Researcher: The target is a DUF4160 domain-containing protein from Actinomycetes.

Target sequence: MPKLSFFYGISIYMYPRDHNPPHFHAIYGEFSAQVLISNGLLVNGSLPRRAERLVREWLHAHQNEIYQAWINLQGGKSVEAIEPLR

Starting minibinder: MSEPEEFAEDIKEHMRRGEYEEAYNILMIFLTESGFEEALKILRRVYRRHRGKITVESLLEMFRETEEYFKENGNPYVEEIMKELEEELKRLQ

This is the structural model for those sequences.
Amino acid sequence: MPKLSFFYGISIYMYPRDHNPPHFHAIYGEFSAQVLISNGLLVNGSLPRRAERLVREWLHAHQNEIYQAWINLQGGKSVEAIEPLR
Amino acid sequence: MSEPEEFAEDIKEHMRRGEYEEAYNILMIFLTESGFEEALKILRRVYRRHRGKITVESLLEMFRETEEYFKENGNPYVEEIMKELEEELKRLQ
Repeated sequence: MPKLSFFYGISIYMYPRDHNPPHFHAIYGEFSAQVLISNGLLVNGSLPRRAERLVREWLHAHQNEIYQAWINLQGGKSVEAIEPLR
Repeated sequence: MSEPEEFAEDIKEHMRRGEYEEAYNILMIFLTESGFEEALKILRRVYRRHRGKITVESLLEMFRETEEYFKENGNPYVEEIMKELEEELKRLQ
């Protein structure tokens, strides 16, 4: 399972052959959540409010790259890490 | 969604590389996706007890305590997975 990014203690993972809609996983300390790529909505699990804001900021900055990573992974291709939030 | 065995193998690969925080993260993803809310409470309790440090010791406690939970709650499949993770981490020491 590729780790796509890490910033401010938040780890981002994406799974190949996963279900729609397009999403990634964010882990922060004791918290884990699924995050929709289209709009940043948390749809399984939870994050503290600050971590949730940072994840959405990262998503906004890299949305096309993150969506392309999803497409590639579901298509059986490898993906590269995405630049962390500054 | 990945199968439970795929999660288990990912965790073992990280442990073999000494990447204990990553192993913890994948365990969190597995338990979250599977809806094992009581097991997640166990992980959080161990995490706090170790002041947020993921070490061999905190991971072993997480595996042992979730193994006991699944045994007591009639989930021998996941119980076995936790036992295998514990045994692998012990072997690596």

Modeller: All structures and outcomes here are computed predictions, untested by experiment.

Researcher: Binder M28, in helix 2, lies against target E30, F31 and S32. With M28Y, would the binder hold on more firmly?

Modeller: No, it is predicted to hold far less firmly, so the starting design stays. Tyrosine meets the same residues and adds a hydrogen bond to the backbone of target E30. Its rigid ring may fit this surface less well than flexible methionine.

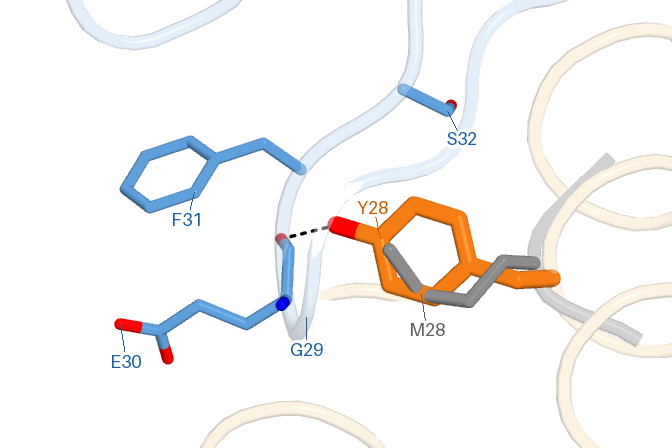
M28Y beside target E30, F31 and S32, with the old side chain gray, the new one orange and target residues blue. These views use one predicted model apiece and draw its polar contacts as dashes; the text goes by what most predictions agree on, which may be fewer bonds.

Researcher: The binder's M1 grazes target R17, D18 and H19, while its I29 rests on target M1, Y13, Y15, H25 and I27. Does M1K with I29G weaken the hold?

Modeller: Yes, the predicted hold weakens, and neither is kept. Binder K1 has no lasting contact, and G29 only brushes target Y15, H25 and S32. Glycine removes hydrophobic bulk and can loosen a helix, making it the likelier cause, though the mutations are not separated.

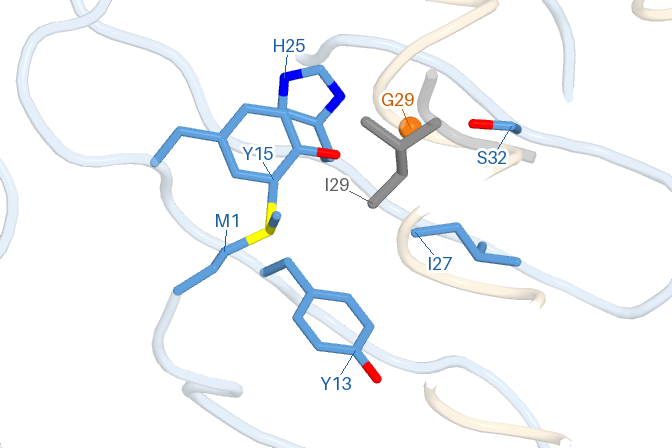
I29G among target M1, Y13, Y15, H25, I27 and S32.

Researcher: Binder E6 in helix 1 and Y69 in helix 4 have no stable target contacts. Does a design with E6Y and Y69F bind more tightly than the starting one?

Modeller: Yes, tighter binding is predicted, and it becomes the best design so far. Binder Y6 just reaches target R17, while F69 stays off the interface. That hardly explains the gain, and neither mutation can take the credit alone.

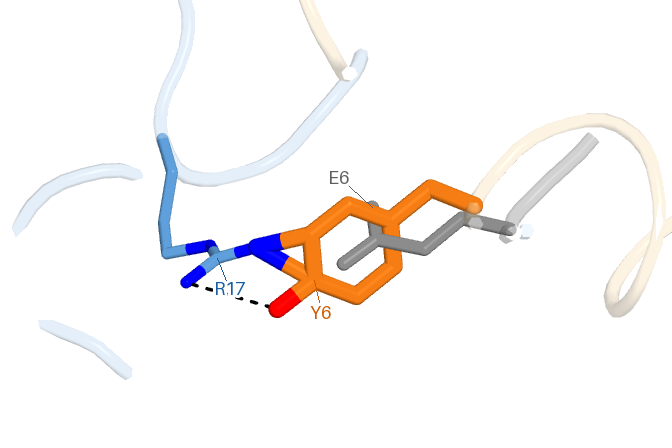
E6Y near target R17.

Researcher: In that design, binder I26 sits against target M1 and Y13. Does I26Q leave binding increased, decreased or unchanged?

Modeller: Decreased, by prediction, so isoleucine stays. Glutamine trades that packing for a hydrogen bond to target Y15, and binder H14 bonds to the backbone of target M1. These polar contacts probably do not repay the loss of a well-fitted nonpolar side chain.

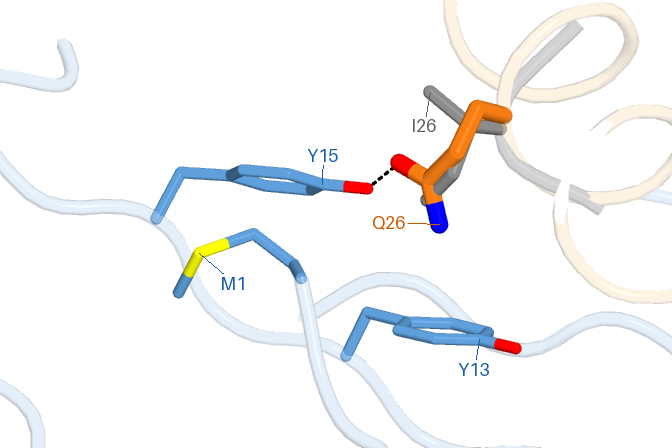
I26Q with target M1, Y13 and Y15.

Researcher: Binder N73, in helix 4, has no regular partner on the target. Would N73G give a firmer hold?

Modeller: No, the modelled hold is about the same, and the mutation is not kept. Glycine is also off the interface. Elsewhere, binder D10 bonds to target Y15 and binder H14 to the backbone of target M1, which binder I26 leaves, with no evident net benefit.

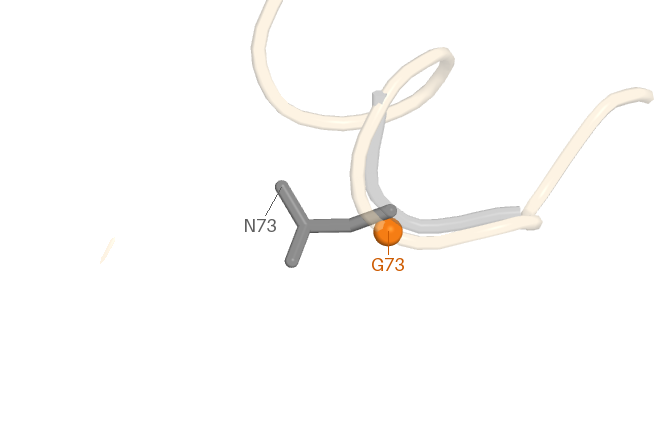
N73G, with no target residue close enough to draw.

Researcher: Binder E22, in helix 2, forms a salt bridge with target K3. Does E22K reduce the hold?

Modeller: Yes, the computed hold is reduced, so glutamate remains. Lysine merely skims target Y13, and the hydrogen bonds from binder D10 to target M1 and binder E33 to target Q34 disappear. Losing the negative partner for target K3 is the likely cause.

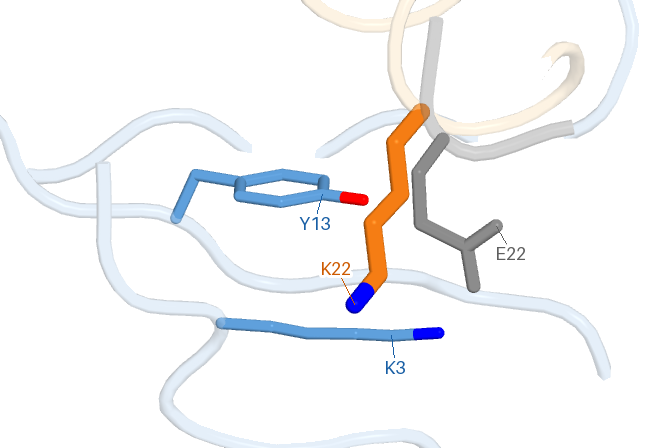
E22K near target K3 and Y13.

Researcher: Binder Y47, in helix 3, covers target G29 and E30. If Y47F is combined with E22F at that salt bridge, is binding tighter than in the best design so far?

Modeller: No, it is predicted to be much weaker, and both are dropped. Binder F22 leans on target K3 and Y13, and binder F47 still covers target G29 and E30. The missing salt bridge plausibly hurts again, but the lost tyrosine hydroxyl may matter too.

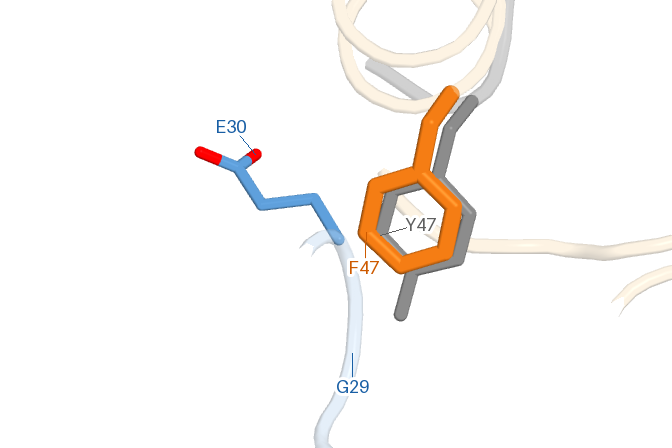
Y47F beside target G29 and E30.

Researcher: Return to binder M28, against target E30, F31 and S32. How would you classify the effect of M28W on binding?

Modeller: As a large predicted decrease, so methionine stays. Tryptophan touches target E30 and S32 and hydrogen-bonds to the latter, but loses target F31. As with tyrosine, an added hydrogen bond seems unable to compensate for an ill-fitting ring.

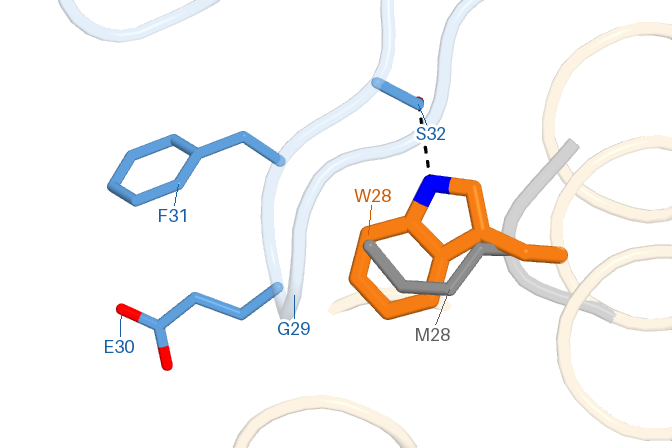
M28W with target G29, E30, F31 and S32.

Researcher: If I26L replaced the binder isoleucine lying against target M1 and Y13, would the hold be firmer?

Modeller: No, the expected hold is far weaker, and leucine is not kept. It touches the same residues, so the contacts do not explain the drop. Isoleucine branches closer to the backbone than leucine, and that shape may matter here.

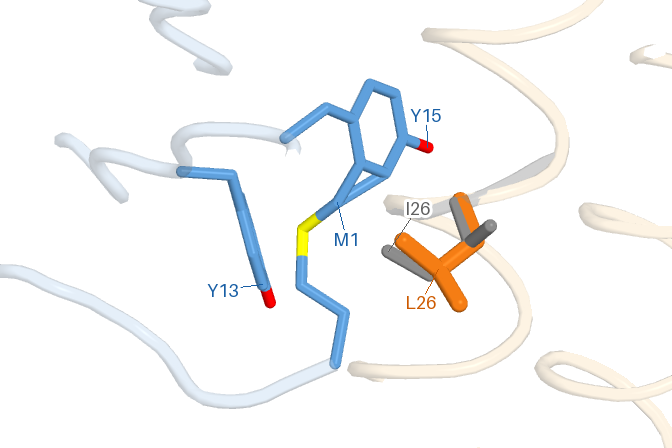
I26L beside target M1, Y13 and Y15.

Researcher: Binder E33 rests against and hydrogen-bonds to target H25 and Q34, but lies near the like-charged target D18. Does E33Y weaken the hold?

Modeller: Yes, the prediction is a weaker hold, so E33 stays. Tyrosine bonds to target D18 and H19 and lies against H19 and Q34. The original hydrogen bonds appear to be worth more than the new ones and the relief from repulsion.

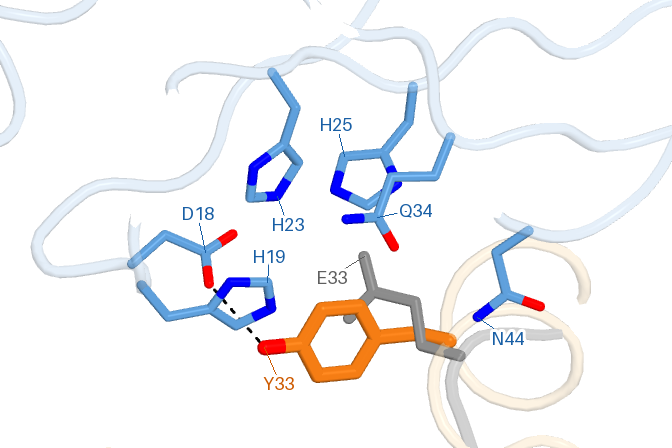
E33Y among target D18, H19, H25 and Q34.

Researcher: Binder D10 touches target M1 and bonds to its backbone, while binder M28 spans target E30 to S32. Does D10A with M28V bind more tightly than the best design so far?

Modeller: No, less tightly in the prediction, and neither carries forward. Binder A10 loses contact, although Y6 takes over at target M1. Binder V28 only grazes target I27 and S32. Valine may be too short to replace methionine, but either mutation could be responsible.

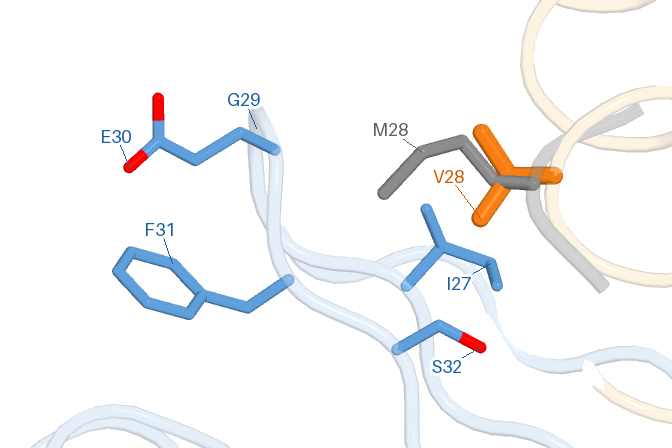
M28V near target I27, E30, F31 and S32.

Researcher: Binder E3, in helix 1, makes no sustained target contact. Is binding increased, decreased or unchanged by E3M?

Modeller: Increased, as modelled. E3M joins E6Y and Y69F in the best design so far. Methionine lightly touches target R17, while binder D10 bonds to target Y15 and binder H14 to the backbone of target M1. Those bonds also appear with N73G, which brings no gain, so they are an incomplete explanation. Removing a negative charge near the target loop carrying D18 might help.

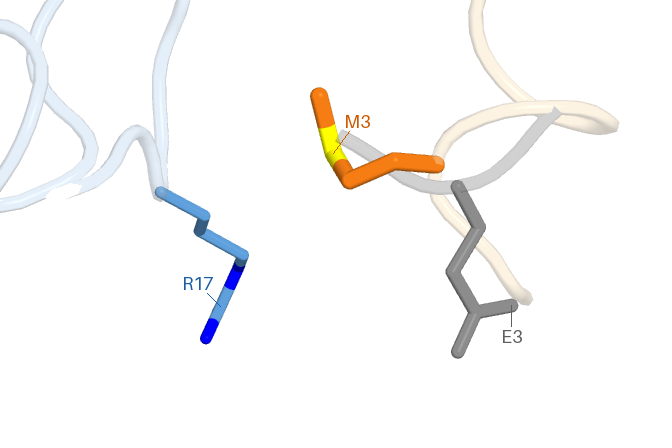
E3M near target R17.

Researcher: Binder T32 nestles against target S32 and N44, hydrogen-bonding to S32 and, through its own backbone, to N44. Would T32M make the hold firmer?

Modeller: No, the computed hold is less firm, so threonine stays. Methionine lies across target S32, A33 and N44 without those bonds, and the bonds that arrived with E3M also go. A small hydroxyl-bearing side chain seems better suited to this polar patch.

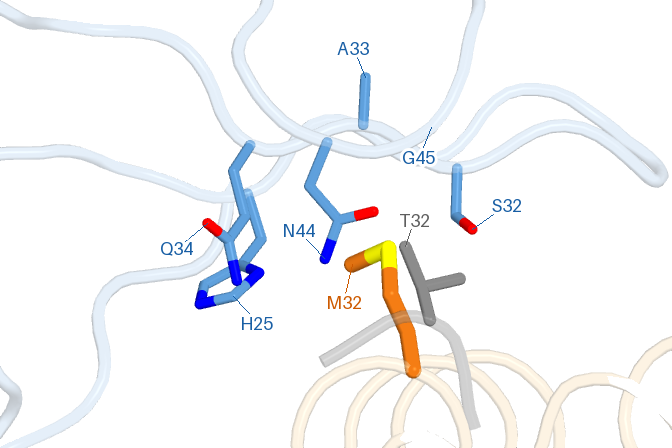
T32M with target S32, A33 and N44.

Researcher: Binder E72, in helix 4, has no consistent contact with the target. Does E72R reduce the hold?

Modeller: No, the predicted hold is essentially unaffected, and the best design so far stands. Arginine finds no target partner either, which probably explains why reversing the charge is tolerated.

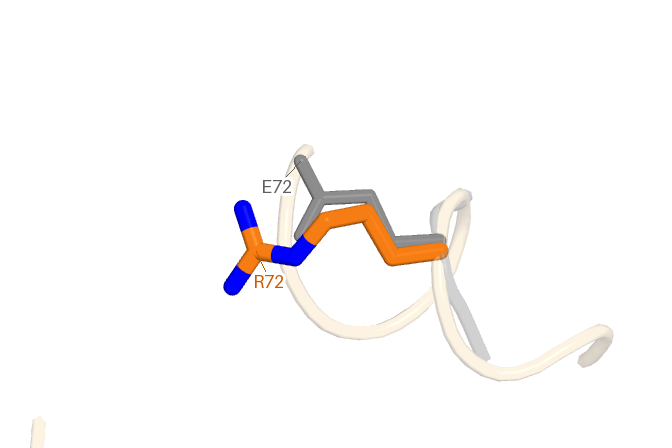
E72R, with no target residue near enough to show.

Researcher: Now combine T32M, at the contact with target S32 and N44, and E72R, off the interface. Does this design bind more tightly than the best design so far?

Modeller: No, weaker binding is predicted, and the pair is dropped. Methionine again meets target S32, A33 and N44 without hydrogen bonds, and binder R44 stops resting on target E30. Given the two single mutations, T32M is the probable cause.

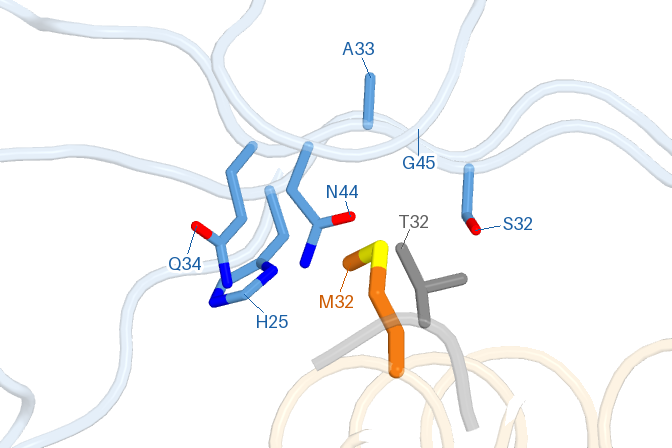
T32M, in the design also carrying E72R, beside target S32, A33 and N44.

Researcher: Binder Y6 now lies against target Y15 and P16. Classify the effect of Y6D on binding.

Modeller: Predicted binding decreases, so tyrosine stays. Aspartate scarcely reaches target Y15. Binder D10 and H14 lose their bonds to the backbone of target M1, and binder N25 its bond to target S11. An aromatic ring likely suits the target's tyrosine and proline better than a short, charged group.

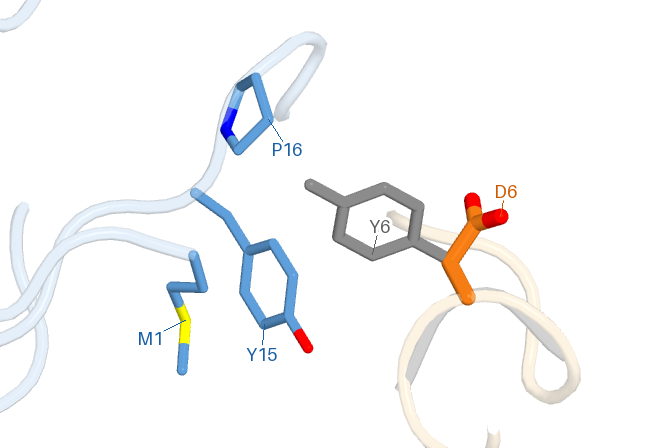
Y6D with target M1, Y15 and P16.

Researcher: With E3M in place, binder I26 only brushes target Y13 and Y15. Would I26L give a firmer hold in this setting?

Modeller: No, the modelled hold is again far weaker, and isoleucine remains. Leucine settles against target M1 and Y13, but binder Y6 leaves target P16 and the bonds that arrived with E3M vanish. Leucine may disturb how helix 1 sits, despite making closer contact itself.

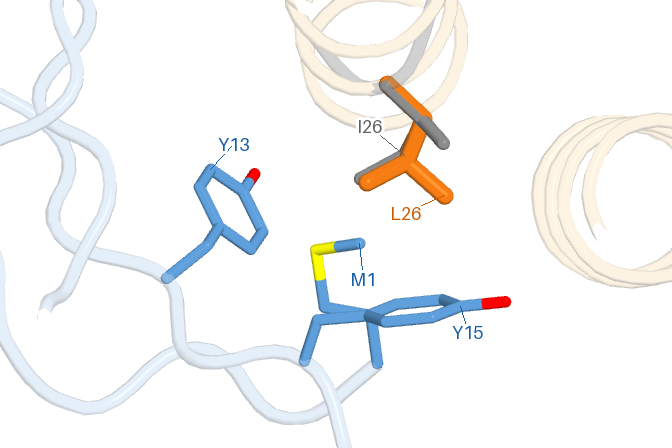
I26L, in the design carrying E3M, near target M1, Y13 and Y15.

Researcher: Binder R44, in helix 3, lies along target E30 and bonds to its backbone. Does R44D weaken the hold?

Modeller: Yes, the predicted hold falls sharply, so arginine stays. Aspartate puts a negative charge beside target E30, and the bonds from binder Y24 to target G29 and binder N25 to target S11 are lost. Repulsion and the loss of arginine's reach probably unsettle the neighbouring contacts.

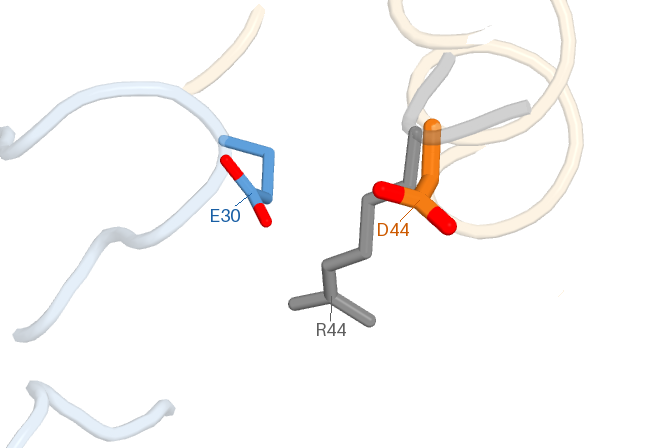
R44D beside target E30.

Researcher: Binder F7 rests on target Y15, and binder Y47 on target G29 and E30. Does F7L with Y47S bind more tightly than the best design so far?

Modeller: No, it is expected to bind far less tightly, and neither is kept. Leucine still meets target Y15, but serine hardly reaches target E30. Binder Y24 and N25 again lose their bonds to target G29 and S11. Removing the ring over that target loop is a plausible cause, though F7L may contribute.

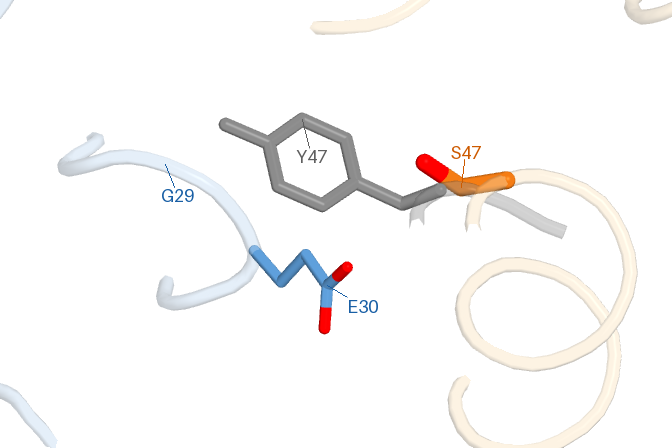
Y47S near target G29 and E30.

Researcher: Which design is best overall?

Modeller: The one carrying E3M, E6Y and Y69F. It is predicted to bind better than the starting design, and its interface is modelled with confidence.

Final sequence: MSMPEYFAEDIKEHMRRGEYEEAYNILMIFLTESGFEEALKILRRVYRRHRGKITVESLLEMFRETEEFFKENGNPYVEEIMKELEEELKRLQ

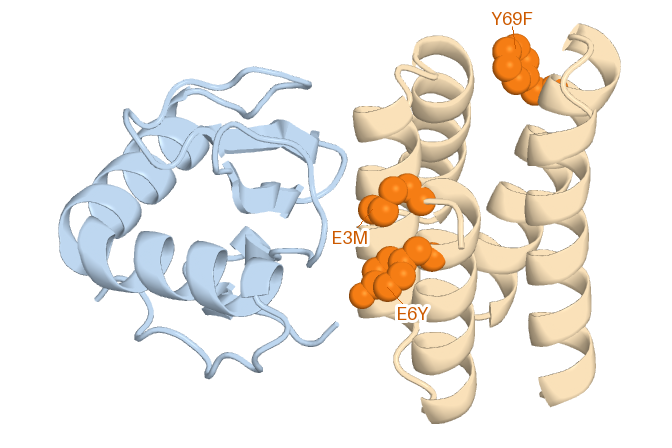
The final complex, with the target pale blue, the binder pale orange and the side chains changed by E3M, E6Y and Y69F as orange spheres.

Researcher: What does this target want from a binder?

Modeller: The predictions favor keeping binder helix 2 as the core of the interface. Its nonpolar positions prefer isoleucine at 26, flexible methionine at 28 and probably a substantial hydrophobic side chain at 29, against target Y13, H25 and I27. Around them, binder E22 pairs with target K3, binder T32 bonds to target S32 and N44, and binder E33 to target H25 and Q34. Binder Y24 and N25 add hydrogen bonds, though no mutation tests them.

On helix 3, the predictions favor long, positive R44 at target E30, alongside the untested salt bridge from binder R48 and probably tyrosine at 47. On helix 1, they favor methionine over glutamate at 3 and an aromatic ring at 6, with binder F7 also against target Y15 and binder D10 and H14 bonding to the backbone of target M1.

They argue against giving the binder large rings at 28, leucine or glutamine at 26, or reversed charges at 22 and 44, and against trading the hydrogen bonds at 32 and 33 for bulk. The mutations at binder 72 and 73, away from the target, make little predicted difference.